# Minibinder variants against a DUF5615 domain-containing protein

Target, a DUF5615 domain-containing protein from Actinomycetota: MKLALDHHYSRRIAEQLRELGHDVVAAVEVGWETMEDTDVLDRCRDEGRALLTNNVADFALIARRWQESGQEHLGIVFTSDSSMPRTMDTIGRYVEVLDDLMSQYPGRLAFAGRVHWLNG

Starting binder: SLDDYVLNEADQAAHNIFMNRFVDMLVDDHLAGKITKKQLKQKDDAGNVFGKRFIAKYGLTPAEQRNPALAADKMFASKDYREFMKAIN

Co-folded model of the target and the binder:
Amino acid sequence: MKLALDHHYSRRIAEQLRELGHDVVAAVEVGWETMEDTDVLDRCRDEGRALLTNNVADFALIARRWQESGQEHLGIVFTSDSSMPRTMDTIGRYVEVLDDLMSQYPGRLAFAGRVHWLNG
Amino acid sequence: SLDDYVLNEADQAAHNIFMNRFVDMLVDDHLAGKITKKQLKQKDDAGNVFGKRFIAKYGLTPAEQRNPALAADKMFASKDYREFMKAIN
């Protein structure tokens, strides 16, 4: 799988995952941090990427609209602060858990249309 | 450590099925005007905690490990779930 981190995640997570051989970009690295959520998901699909986000409400609604219009995203990975805090001390944990996930699903389309809940 | 919170593969599959169904219901409620987007966010966090606690408390049977949808069905049918829903509504 190829992955994009929304703007709420540190670029250091993407950098370390790339060092492990994964294709990962962070929104803050590529200038997506001011894009509308639907444009972010469109861009991820165009680039062959799943999206990591903690914004469950917004992206669940977008995913519903896409399903109803016959559009398919290439995967959404949700995190929750209760299970995966987003702090300076958790960068290593994010890298560990995401390395495991991406290693389990190496194909570009393995996550197509899927929603996954990442628990630390 | 964070390793204490990692679910095994079968547990993770059951939790994913539960959360996907639970969040779909919340989306339905929001689109019907029954809850706000802020309430949706609060309830999805609560559902995530409930799902993890349920699986930790009861585990999965061998049949549920082979078919995690059965575990999700058990979760939705449980007294624990009815009490959870009453507490958050």

All structures and binding effects described here are computed, not measured.

## Round 1: L31P/N48D

Binder L31, in helix 1, rests against target L61, while binder N48, in helix 2, just grazes target S80, S83, W117 and N119. Where L31P/N48D is made, predicted affinity falls sharply. The complex cannot be modeled reliably. Proline may disrupt the helix, but its effect cannot be separated from that of the new charge.

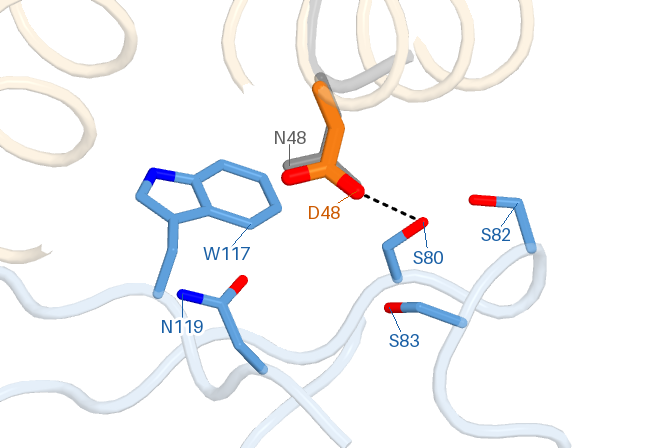
N48D near target S80, S82, S83, W117 and N119, with the old side chain gray, the new one orange and target residues blue. Only one of the repeated predictions is pictured each time, with dashes for its possible hydrogen bonds; the text follows the consensus of the predictions, so the two can differ.

## Round 2: L31I/L40P

The binder's L31 and L40 contact target L61 and A57, respectively. The modeled complex suggests that L31I/L40P greatly loosens binding relative to the working design, still the starting sequence. I31 keeps its partner, but P40 makes no stable contact and binder K37 loses target A57. Distortion of helix 2 by proline is the likelier cause.

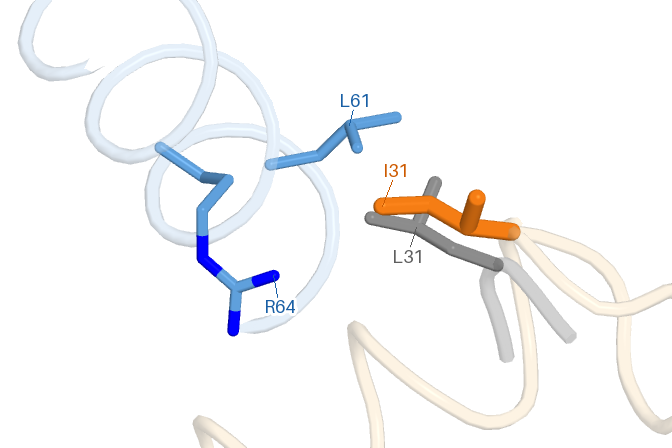
L31I beside target L61 and R64.

## Round 3: N20V/L31K

Binder N20 lies against target V115 and hydrogen-bonds to its backbone and to target W117; binder L31 meets target L61. If N20V/L31K is introduced, binding is expected to weaken severely. No dependable binding geometry emerges. Valine cannot make side-chain hydrogen bonds and lysine brings charge to a nonpolar contact, so either could contribute.

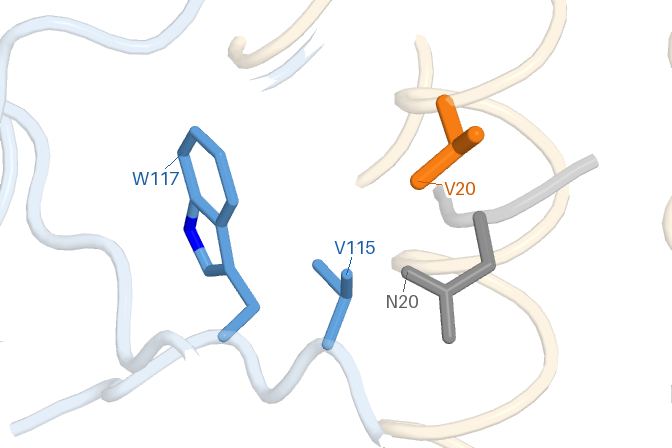
N20V with target V115 and W117.

## Round 4: D24T/K37G

Binder D24 holds target R64 through a salt bridge and a backbone hydrogen bond. Binder K37 lies across target A57 and D58, pairing with the latter's charge. The D24T/K37G variant is predicted to be far less able to bind. Both salt bridges go, as do the hydrogen bonds from binder N16 to target H116 and from binder N20 to target W117. These polar losses probably add up.

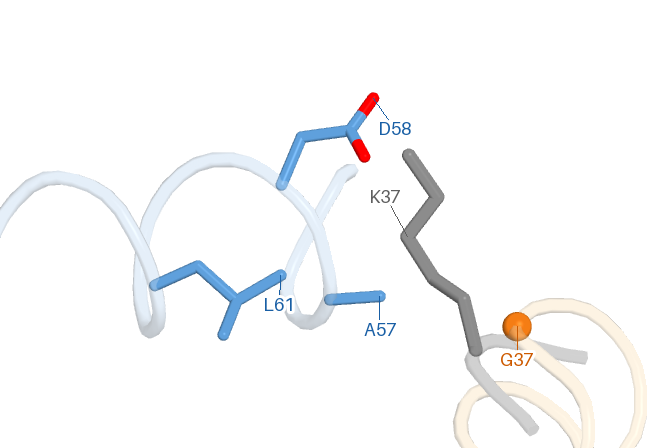
K37G opposite target A57, D58 and L61.

## Round 5: V27A

Binder V27 nestles among A60, L61 and R64 on the target helix. With V27A, computed affinity drops steeply. Alanine only brushes target L61 and R64, and binder K37 loses target A57. This single mutation suggests that the site needs more nonpolar bulk than a methyl group supplies.

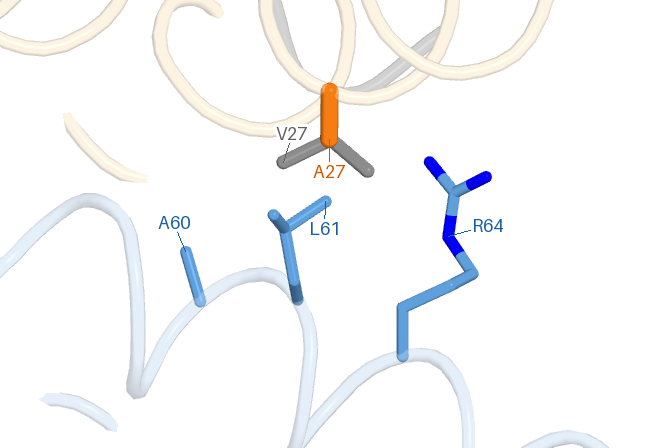
V27A among target A60, L61 and R64.

## Round 6: D28E/K41L

Binder D28 forms a salt bridge with target R64, and binder K41 scarcely reaches target A57. Modeling suggests that D28E/K41L binds much more loosely than the working design. The binder's placement is too uncertain for contacts to explain why.

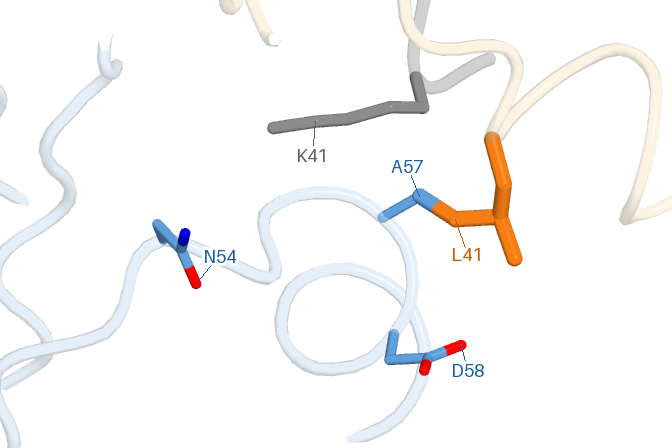
K41L near target N54, A57 and D58.

## Round 7: N20D/L40E

Binder N20 hydrogen-bonds to target V115 and W117, and binder L40 sits on target A57. If N20D/L40E is introduced, predicted binding weakens greatly. D20 keeps the bond to W117 but loses V115, while E40 still reaches A57. Aspartate lacks the amide donor that a backbone carbonyl would need, which may explain part of the loss; the charge at position 40 could also matter.

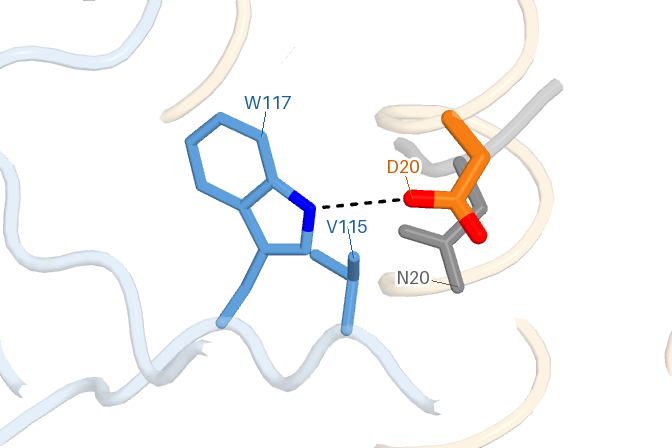
N20D with target V115 and W117.

## Round 8: D24L

Binder D24 pairs with the positive charge of target R64. The D24L variant is expected to leave the binder much less able to bind. Leucine hardly contacts the arginine, binder N16 loses its hydrogen bond to target H116, and binder N20 no longer rests against target V115. The aspartate seems to help seat this whole stretch of helix 1.

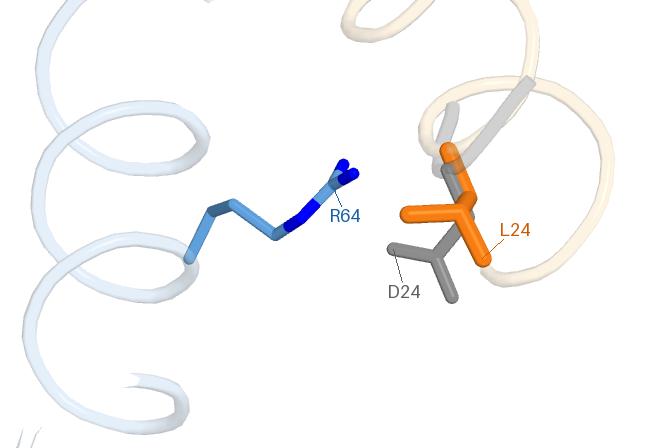
D24L beside target R64.

## Round 9: H15E/L31V

Binder H15 hydrogen-bonds to target N119, and binder L31 touches target L61. Where H15E/L31V is made, predicted affinity is essentially preserved, and the working design stays as it is. E15 keeps the hydrogen bond, while V31 has no lasting contact. The leucine may be dispensable, or new contacts from helix 2 to target S80 and S83 may compensate.

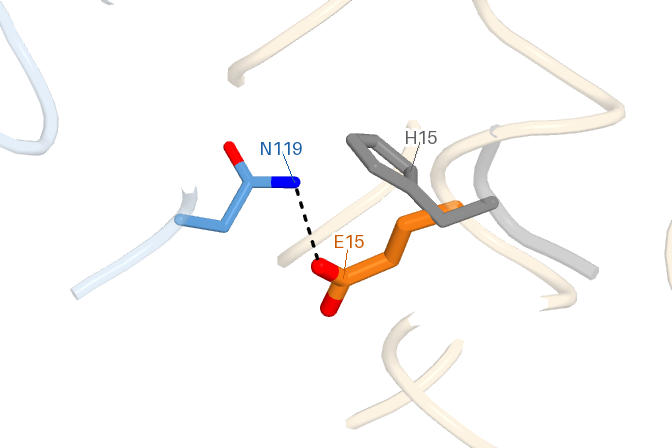
H15E beside target N119.

## Round 10: D3E

Binder D3 sits in a loop with no consistent target contact. The modeled complex suggests that D3E leaves binding about where it is, and the mutation is not kept. Glutamate also finds no partner, as one might expect of a conservative change outside the interface.

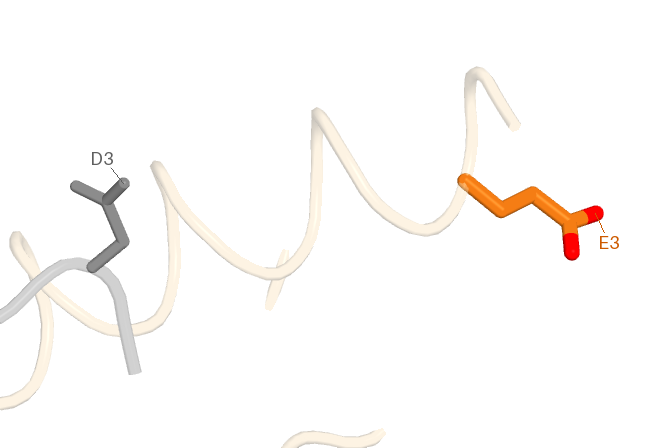
D3E, with the old binder laid onto the new pose and no target residue near enough to draw.

## Round 11: K37R/K52E

Binder K37 contacts target A57 and forms a salt bridge with target D58; binder K52 leans on target N119. If K37R/K52E is introduced, binding is predicted to weaken markedly. R37 keeps the bridge but now lies against target L61, E52 disengages, and the binder shifts on the target. Either the bulkier arginine or the charge reversal could drive that movement.

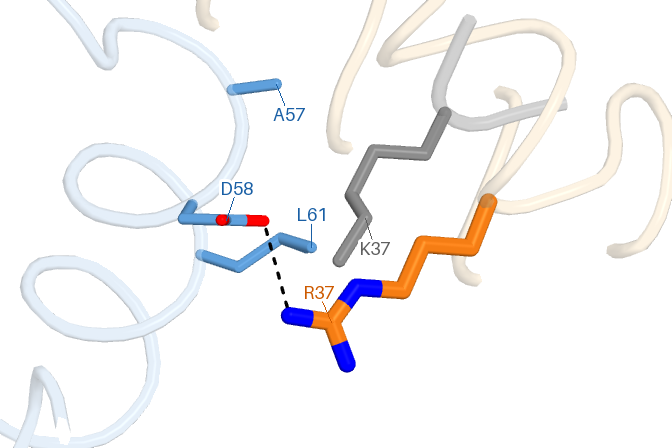
K37R with target A57, D58 and L61.

## Round 12: N16F/D24E

Binder N16 hydrogen-bonds to the target's H116 and W117 backbone, while binder D24 engages target R64. The N16F/D24E variant is computed to be far less able to bind. E24 retains the aspartate's interactions, whereas F16 covers target V115, H116 and W117 without hydrogen bonds. Suspicion therefore falls on position 16, although the pair does not isolate it.

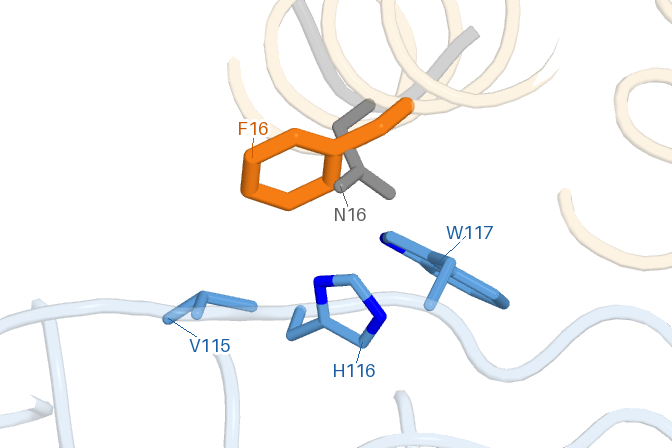
N16F over target V115, H116 and W117.

## Round 13: N16D/K52R

Binder N16 bonds to the target strand at H116 and W117, and binder K52 touches target N119. Where N16D/K52R is made, predicted affinity climbs, and this becomes the working design. D16 keeps the hydrogen bonds and also rests against W117. R52 adds a hydrogen bond to N119 and reaches target S83. A carboxylate may suit the neighboring histidine, and arginine offers the loop more donors, but neither mutation can be credited alone.

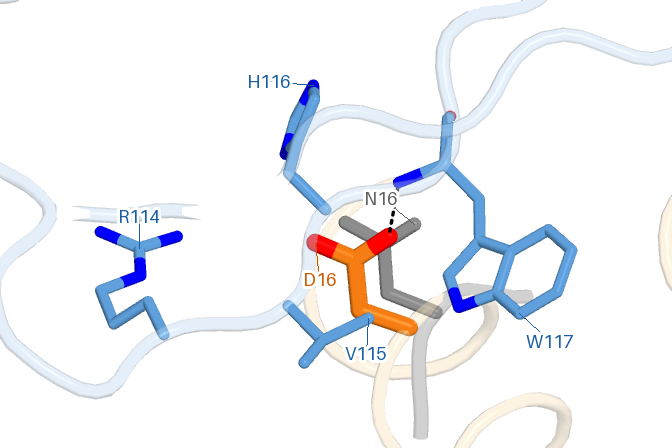
N16D along target R114, V115, H116 and W117.

## Round 14: N48F

In the new working design, binder N48 hydrogen-bonds to target N119. The modeled complex suggests that N48F tightens binding, so it too is carried forward. The ring fits against target S80, S83, W117 and N119, and binder Q12 picks up a hydrogen bond to N119. Phenylalanine probably fills space beside the tryptophan that asparagine leaves open.

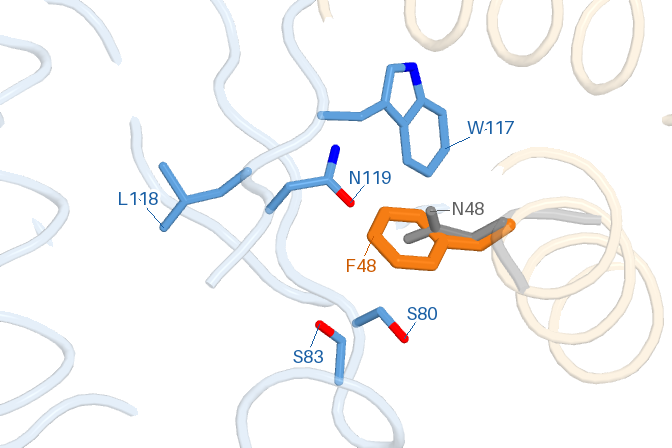
N48F among target S80, S83, W117, L118 and N119.

## Round 15: E9D

Binder E9, early in helix 1, has no regular partner on the target. If E9D is introduced, binding is expected to stay about the same, and the working design keeps E9. Aspartate only skims target Q104, so this position appears peripheral.

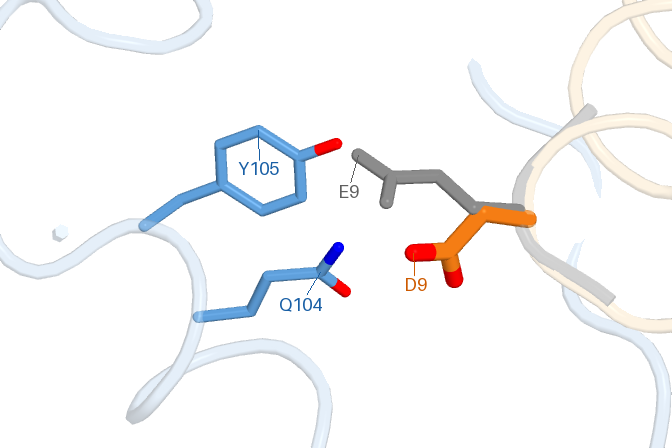
E9D near target Q104 and Y105.

## Round 16: D16F/N20I

Binder D16 and N20 hydrogen-bond along the target strand from V115 to W117. The D16F/N20I variant is predicted to bind far less well than the working design. Both new side chains touch the strand, but the hydrogen bonds vanish, and binder Q12 loses target H116, W117 and N119. Covering polar groups without giving them partners is the likely penalty.

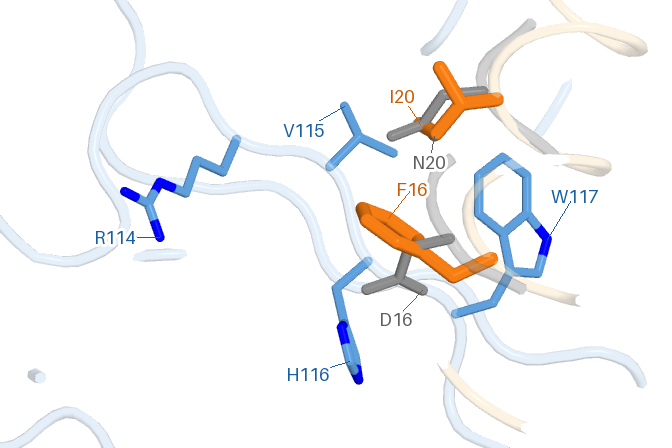
D16F/N20I along target R114, V115, H116 and W117.

## Round 17: Q12T/V23F

Binder Q12 lies against target H116 and hydrogen-bonds to the target's W117 backbone and N119. Binder V23 contacts target V56 and W117. With Q12T/V23F, modeled affinity plunges. There is no trustworthy arrangement to inspect, but threonine may be too short to reach, and phenylalanine too large to fit.

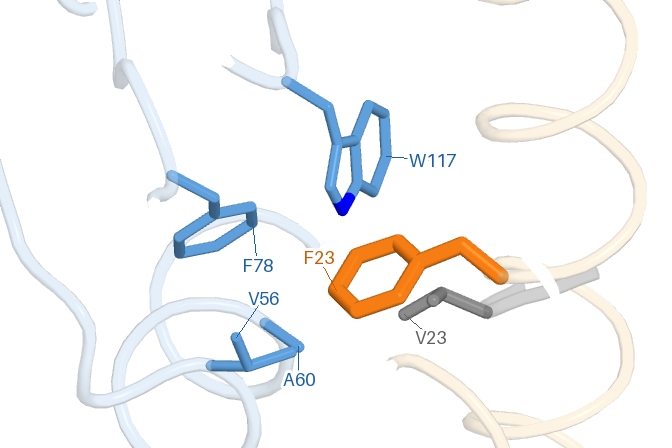
V23F with target V56, A60, F78 and W117.

## Round 18: D44A

Binder D44 sits against target V56. The modeled complex suggests that D44A makes little difference to binding, and it is not adopted. Alanine keeps only a glancing contact, binder V23 loses V56, and binder D45 loses hydrogen bonds to target S80 and S82, while binder L2 reaches S82. The contacts do not clearly explain why these losses are tolerated.

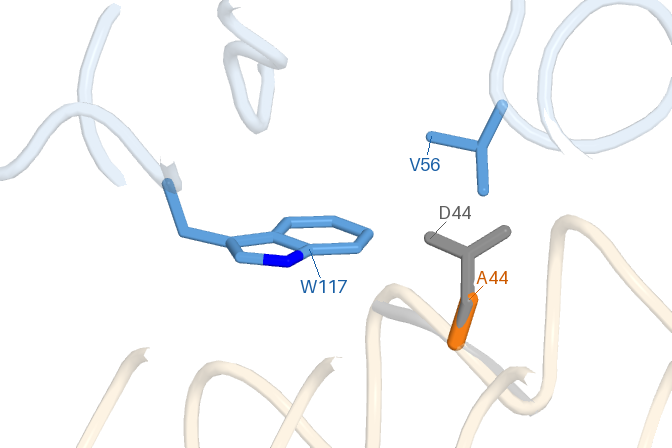
D44A near target V56 and W117.

## The final design and what the target wants

The best design overall carries N16D/N48F/K52R. It is predicted to bind far better than the start, with a confidently modeled interface.

Final binder: SLDDYVLNEADQAAHDIFMNRFVDMLVDDHLAGKITKKQLKQKDDAGFVFGRRFIAKYGLTPAEQRNPALAADKMFASKDYREFMKAIN

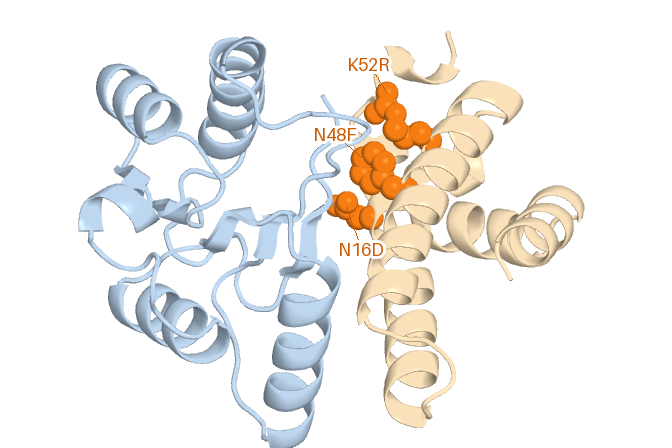
The final complex, with the target pale blue, the binder pale orange and the N16D/N48F/K52R side chains as orange spheres.

Along the target strand from V115 to W117, the predictions favor hydrogen-bonding side chains: binder Q12, D16 and N20. Every variant with a hydrophobic residue at binder position 16 or 20 fares much worse, though each carries a second mutation. Around target W117 and the adjacent loops, they favor nonpolar binder M19 and V23 and an aromatic ring at 48, with binder R52 bonding to target N119.

On the target helix, the predictions favor valine-sized bulk at binder position 27 and an acid at 24 facing target R64, both supported by single mutations. Binder D28 and K37 complete the charge pairing with target R64 and D58, although their contributions are not isolated.

Binder positions 3, 9 and 44 tolerate the changes tried, as do 15 and 31 in H15E/L31V. The predictions argue against prolines in the binding helices, shrinking V27, removing the salt bridges, and trading the hydrogen bonds along the strand for hydrophobic contact.